# A nanobody against a methyltransferase FkbM domain-containing protein

The surface covered by this nanobody combines helices, loops and a short stretch of strand, with hydrophobic side chains lying near acidic and polar ones. It belongs to a methyltransferase FkbM domain-containing protein from Alphaproteobacteria. All structures and binding effects described here come from computation, and none has been measured in a laboratory.

Target sequence: MQGRYEEIIALGGVPVVVDAGANIGAATIWFKQQYPKAAVVAVEPDPGNAEVLRMNVANLADIYVLEAAIGSENGFVSLISEGLGWAVQTERATSGIPIVTIDDAVGKVPNGVPFIAKIDIEGFERDLFSANTDWIDSMAAVIIEPHDWMLQGQYTSVPFQRAMGLRDFEMLHIGENIFYIR

Starting nanobody: QVQLVESGGGSVQAGGSLRLSCAASGTPLRLYPIGWFRQAPGKEREGVAALRVIAPGTYYADSVKGRFTVSLDNAKNTVYLQMNSLKPEDTALYYCAATRSWGGRYLDEDRYKYWGQGTQVTVSA

The predicted pose of the binder on its target:
């Protein structure tokens, strides 16, 4: 990862971290601390979480907050599972909160070049990895928090297992995350 | 602004070779995917070859695989299309194009925002 970060900068680009499902910004802050010259695009569909996220990153440079869901193609989602005391889930809808692609998120950054994707989107990884997955080929790392354990019977991890299995990454399992690194 | 200028077109007999050039200004080609497209008389424009330098990849239409090669000269900010074993069906107006998308499908013209004017390639039997 450090080699790709330095290569992008040396070529005049801006390394972009996409923090999909940024919640209140913990991972966003961590990435900015690890990669000070990177831009972080923090994507969070819940308006309440996005408000807190903006406050938590207000003092950091090169942070882009998108009140949207990350998905395989543009469209809309509605929020579900409100009030359960844990992370907000989303489902495709005909209107509501916009869906942006990984490519859209990277495109928010002038001279932005894909670097890292952090995916923690509460089961919507099924959609994200179901189609249009060539963005994976541009990433130095993909970091995924799977949700099958809490969304039993929905098989939300199957599309990303298939998509990542077609590519040459080393895999590390650390805590709740699977790190695909090259 | 981004400008792309193709050159190197011309007439050649079947079996011959040509090298097309696409010089760019206003964008460093090494940061973004670059594609070559062609449009024969009476046909739709089709993707021929594409190159991505960071996280490198090359992409070719089935009709040109093994005959055409795409490459980049970073110092000149210029992409090349080396066309070998040319056939009459390769006769077309050839365009280079640039995109800021890394979402794949680099042979689909709808991915590309910036286009050159084209250079004519004519292959006689």

Numbering runs sequentially along each chain and follows no antibody scheme. Every replacement is in the binder, and each step is made on the running best and compared with it.

## CDR1 and the target's L11 region

Step 1. What does R30Y do in CDR1?

Result: The replacement is predicted to be deleterious, and the starting design stays. Binder R30 rests against target L11 and hydrogen-bonds to its backbone. Tyrosine may be unable to copy that pairing of a flexible chain and a polar tip, though the variant's placement is too uncertain to tell.

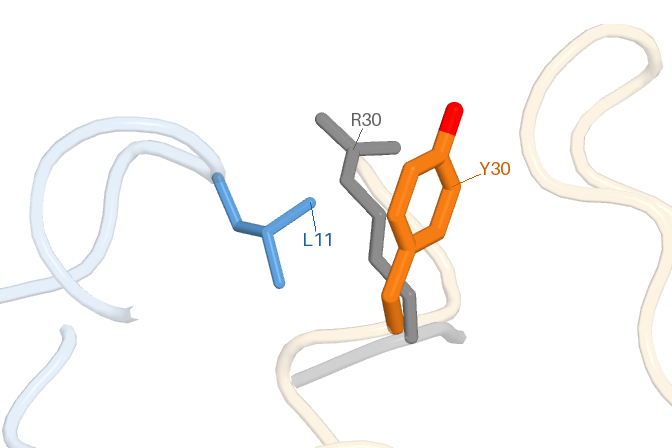
R30Y is shown beside target L11, with the old side chain in gray, the new one in orange and the target in blue. Dashes in these pictures mark polar contacts in a single prediction; some don't hold up in repeat predictions, and the text doesn't count them.

Step 2. How do L31T and Y32G in CDR1 fare together with G103L in CDR3?

Result: The variant scores below the running best and is dropped. Binder L31 lies against target L11 and G13, Y32 hydrogen-bonds to target N111, and G103 grazes target D103, D134 and W135. Shrinking the CDR1 side chains could cost contact, and leucine could crowd CDR3, but no reliable arrangement emerges to separate these possibilities.

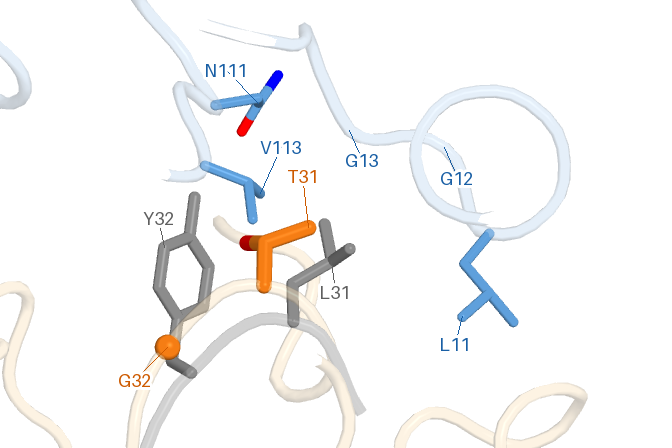
L31T and Y32G are shown with target L11, G12, G13, N111 and V113.

## CDR3 and CDR2 around target V113 and S138

Step 3. What follows from W102L, G104H and R105Y, all in CDR3?

Result: The set is predicted to be strongly deleterious and is not kept. Binder W102 covers target V113 and P114 while its backbone hydrogen-bonds to target D103. Binder G104 and R105 only brush the area around target D134. Losing the broad ring is a plausible cause, but the replacements come together and the variant cannot be placed with confidence.

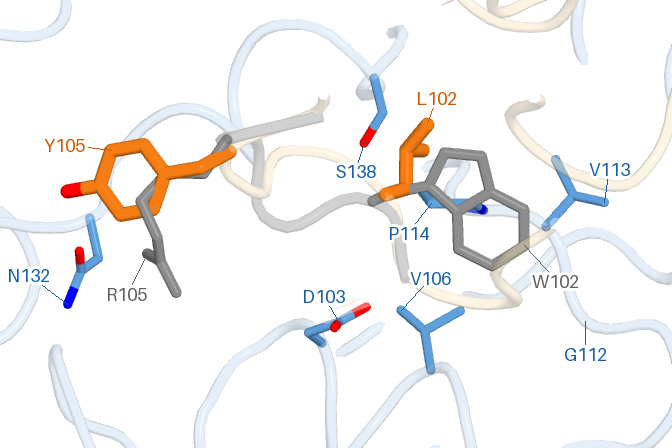
W102L and R105Y, laid onto the earlier design's pose, are shown with target D103, V106, G112, V113, P114, N132 and S138.

Step 4. What is the effect of R52K in CDR2?

Result: It is predicted to be beneficial, and K52 enters the running best. The arginine leans on target D137, whereas lysine only skims D137 and S138. Nearby, binder I54 gains contact with target I8. The slimmer side chain may let CDR2 settle against the target's helix while keeping its positive charge.

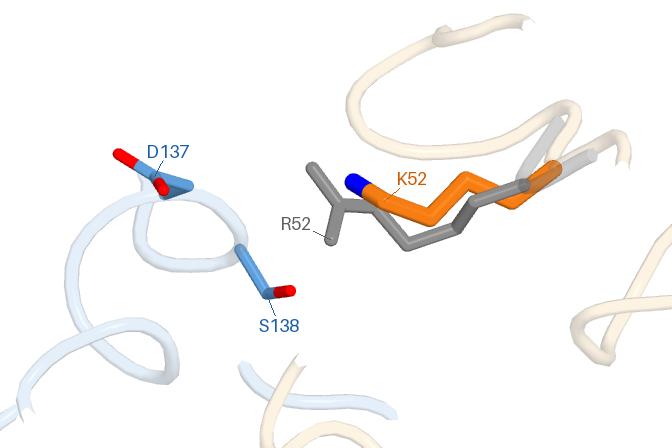
R52K is shown with target D137 and S138.

Step 5. What happens with R30E in CDR1, I54M in CDR2 and Y106E in CDR3?

Result: This variant scores far below the running best and is discarded. Binder R30 meets target L11, I54 nestles against target I8, L11 and V113, and Y106 is in slight contact with target S138. The new glutamates may be repelled by this acidic surface, and methionine may fit less snugly. With no dependable model of the complex, both ideas remain guesses.

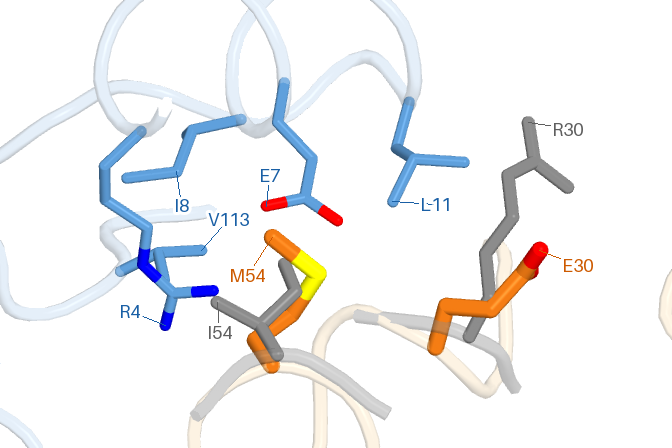
I54M and R30E are shown with target R4, E7, I8, L11 and V113.

Step 6. How does W102Y alone compare in CDR3?

Result: It scores below the running best, so tryptophan stays. Tyrosine keeps the contacts with target V113, P114 and S138 and the backbone hydrogen bond to target D103. It adds a backbone bond to S138, and binder R111 gains a salt bridge to D103. These contacts do not explain the decline.

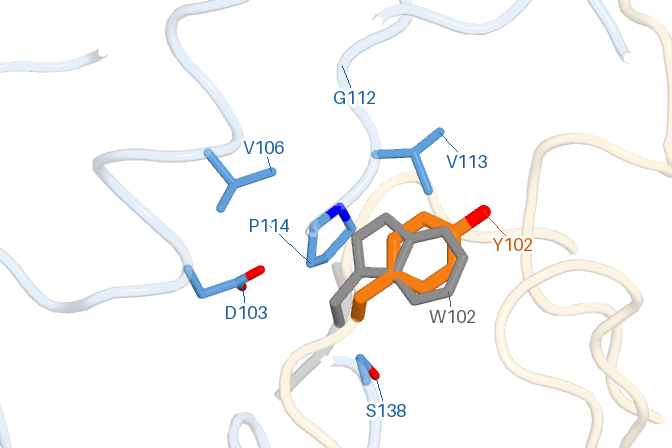
W102Y is shown with target D103, V106, G112, V113, P114 and S138.

## The edge of CDR1

Step 7. What does P28L bring?

Result: The replacement is predicted to be beneficial and is carried forward. Proline has no lasting contact with the target, while leucine lightly reaches target L11 and G12. Binder W102 also gains contact with target V106. Since the new leucine touches so little, the benefit may come partly from freeing the backbone of proline's constraint.

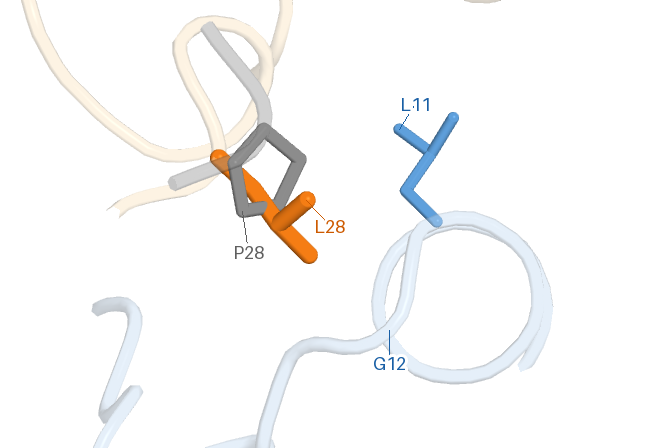
P28L is shown with target L11 and G12.

## Binder position 101 and target D103

Step 8. What comes of S101Y in CDR3?

Result: The change is predicted to be about neutral, and serine is retained. Binder S101 hydrogen-bonds to target D103, whereas tyrosine lies against that residue without the bond. Binder W102 loses its contact with target V106. The ring's broader surface may roughly offset these losses.

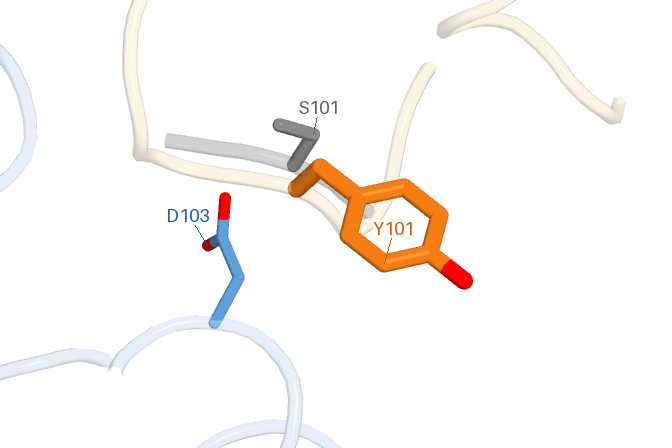
S101Y is shown with target D103.

Step 9. What about S101T?

Result: Threonine scores below the running best and is set aside. Although it has a hydroxyl, it rests on target D103 without serine's hydrogen bond. Binder K52 loses a hydrogen bond that it makes to target S138 in the running best, A55 parts from S138, and W102 parts from target V106. The branched side chain may shift the binder enough to disturb CDR2.

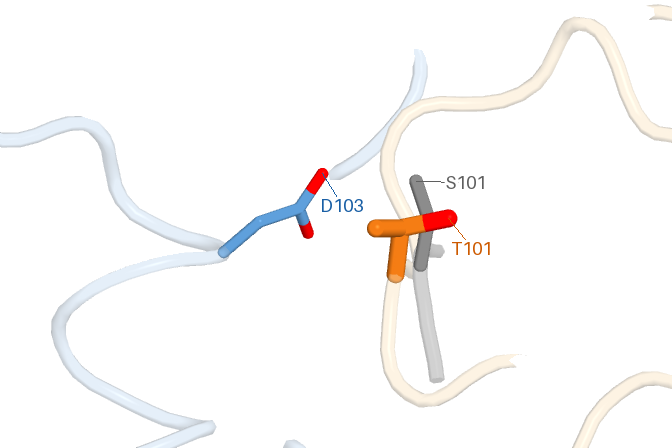
S101T is shown with target D103.

Step 10. And S101G?

Result: This replacement is predicted to be deleterious, leaving the running best unchanged. Glycine hardly reaches target D103, and binder W102 again loses target V106. Glycine offers neither serine's hydrogen bond nor tyrosine's surface, which may explain the cost.

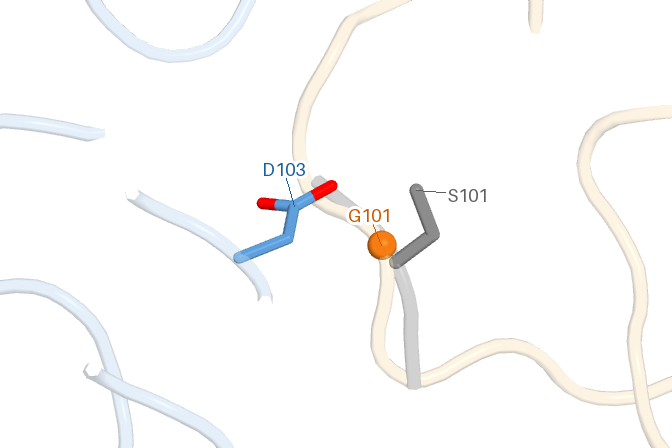
S101G is shown with target D103.

Step 11. How does S101T perform alongside L28V in CDR1 and V53Y in CDR2?

Result: The combination scores below the running best and is not adopted. Binder V28 loses leucine's light contact with target L11 and G12, while Y53 presses on L11, which valine only grazes. Threonine again touches target D103 without bonding to it, and binder L31 loses contact with target V113. S101T is unfavorable alone, so the effect of the other replacements is unclear.

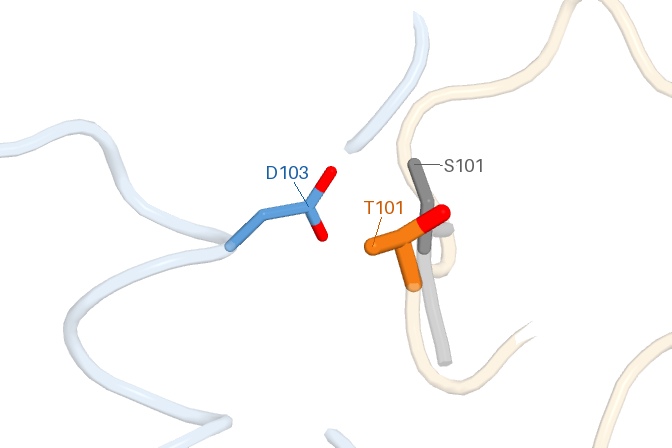
S101T is shown with target D103.

## CDR1 and CDR3 along the target's strand

Step 12. What do Y32R in CDR1 and W102Y and K113D in CDR3 do together?

Result: They are predicted to be beneficial as a group, and all three join the running best. Binder Y32 hydrogen-bonds to target N111, whereas R32 lies along N111 and bonds to the backbone of target G112. Binder Y102 gives up target V106 but keeps V113, P114, S138 and the backbone bond to D103, adding another to S138. Binder position 113 makes no stable target contact with either residue. W102Y alone is unfavorable in step 6, so its companions or the intervening P28L probably matter, but no single replacement can be credited.

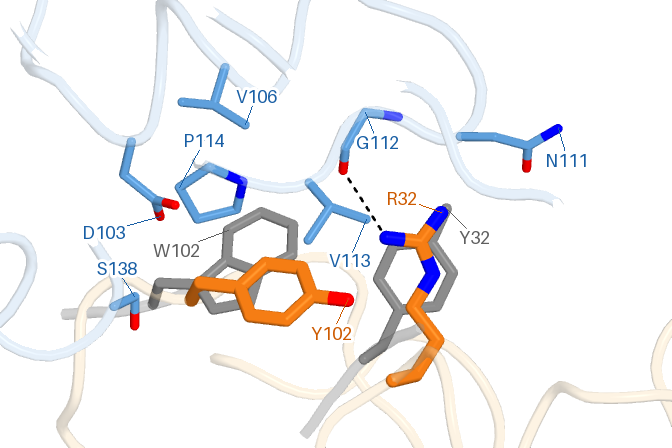
W102Y and Y32R are shown with target D103, V106, N111, G112, V113, P114 and S138.

Step 13. What does S101Y do in this background?

Result: It scores above the running best and is kept. Tyrosine again trades serine's hydrogen bond for close contact with target D103, but now the backbone of binder G103 bonds to that aspartate. Binder L31 gains contact with target L11, while R32 no longer lies along N111 or bonds to G112. The same replacement is neutral in step 8, so its value seems to depend on its surroundings, perhaps on having the smaller Y102 next door.

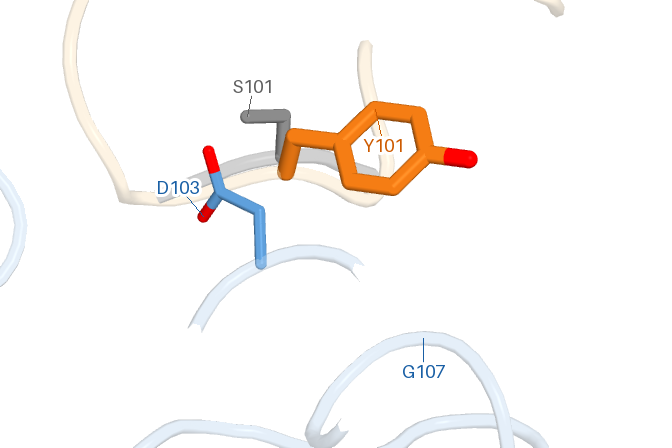
S101Y is shown with target D103 and G107.

## The hydrophobic patch and its rim

Step 14. What is the outcome of R30F in CDR1, I54N in CDR2 and R111K in CDR3?

Result: The trio is predicted to be highly deleterious and is dropped. In the running best, binder R30 touches target L11, I54 sits against target R4, L11 and V113, and R111 forms a salt bridge with target D103. Polar asparagine is a poor chemical match for leucine and valine, and lysine may not reproduce arginine's bridge. The variant's position is uncertain, and the loss cannot be assigned to one replacement.

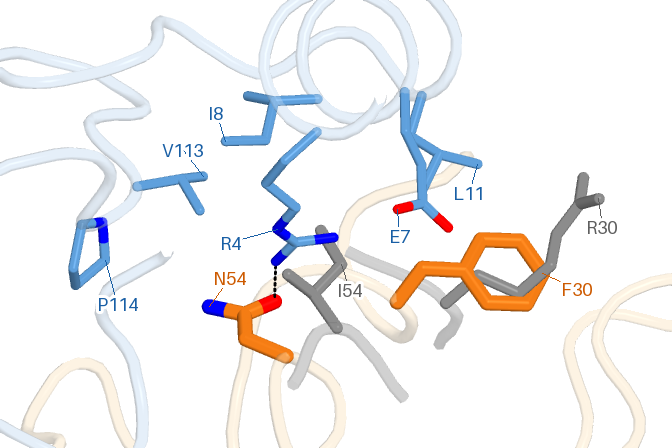
I54N and R30F are shown with target R4, E7, I8, L11, V113 and P114.

Step 15. What does Y102R do in CDR3?

Result: Arginine scores far below the running best, and tyrosine remains. Binder Y102 covers target V113 and P114, with a backbone hydrogen bond to S138. The variant yields no trustworthy complex, but a flexible, charged side chain probably suits this nonpolar spot less well than a ring.

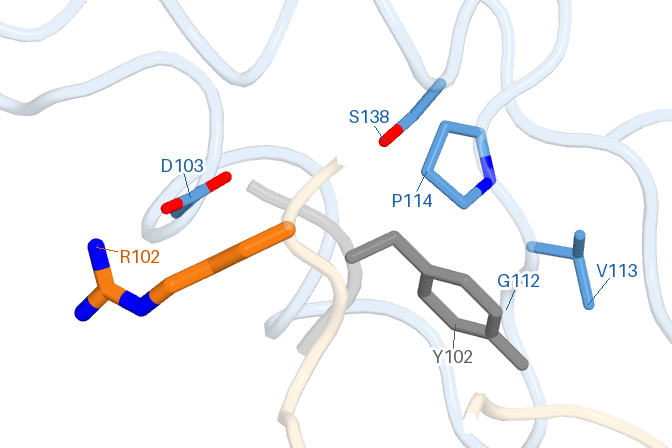
Y102R is shown with target D103, G112, V113, P114 and S138.

Step 16. How does Y102N compare?

Result: It is predicted to be strongly deleterious and is not kept. Asparagine is short and polar, so it probably cannot cover target V113 and P114 as tyrosine does, although its placement is unresolved. Among the residues tried here, only tryptophan and tyrosine give well-defined complexes, which suggests a preference for an aromatic ring.

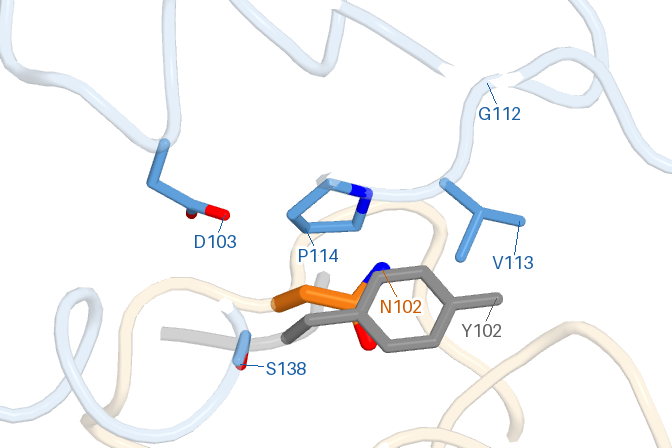
Y102N is shown with target D103, G112, V113, P114 and S138.

Step 17. What follows from L31V and R32G in CDR1 with Y101H in CDR3?

Result: The variant scores far below the running best and is discarded. Binder V31 keeps target L11 but loses G13 and V113. Glycine removes the hydrogen bond that R32 makes to target N111 in the running best, and binder T27 loses its bond to the L11 backbone. Binder H101 both touches and hydrogen-bonds to target D103, while Y102 gains a backbone bond to D103 and contact with S138. The CDR1 losses may outweigh these gains, though the replacements are not tested separately.

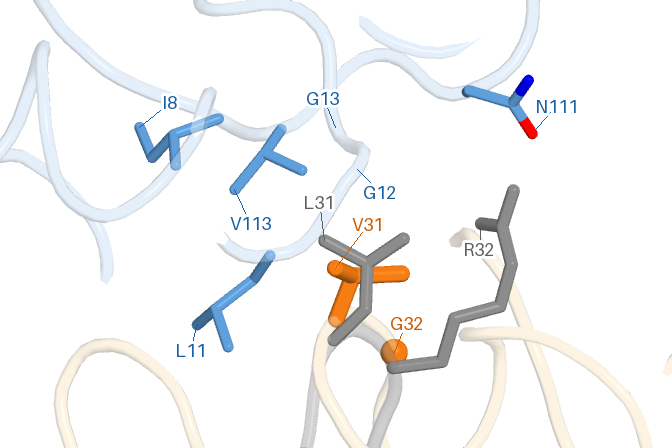
L31V and R32G are shown with target I8, L11, G12, G13, N111 and V113.

## What the target wants from a binder

The best design overall comes from step 13 and carries P28L, Y32R, R52K, S101Y, W102Y and K113D. It scores far above the start, and its interface is predicted with confidence.

Final nanobody: QVQLVESGGGSVQAGGSLRLSCAASGTLLRLRPIGWFRQAPGKEREGVAALKVIAPGTYYADSVKGRFTVSLDNAKNTVYLQMNSLKPEDTALYYCAATRYYGGRYLDEDRYDYWGQGTQVTVSA

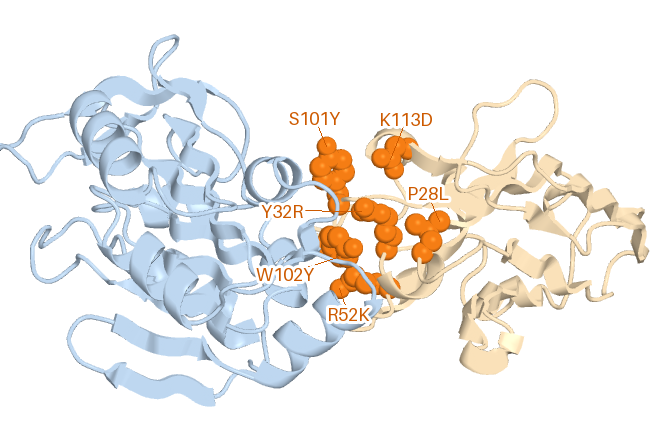
The whole final complex is shown with the target in pale blue, the binder in pale orange and the side chains that differ from the start as orange spheres.

The predictions favor nonpolar cover for target L11, V113 and P114. Binder L31 and I54 reach both L11 and V113, T27 and R30 add to the contact with L11, and an aromatic ring at 102 covers V113 and P114. Leucine is preferred to proline at binder position 28.

Around that patch, the predictions favor polar partners. Target D103 takes a salt bridge from binder R111 and a hydrogen bond from the G103 backbone, with Y101 lying against it. Target S138 bonds to binder K52 and the Y102 backbone and touches A55, while target N111 bonds to binder R32.

The replacements to avoid, by these predictions, are arginine or asparagine at binder position 102, threonine or glycine at 101, and tyrosine at 30. Smaller residues at 31 and 32, and substitutes for I54, also look unfavorable, though only combinations test them. Extra hydrogen bonds do not guarantee a better prediction, and a replacement that is neutral in one background can be favored in another.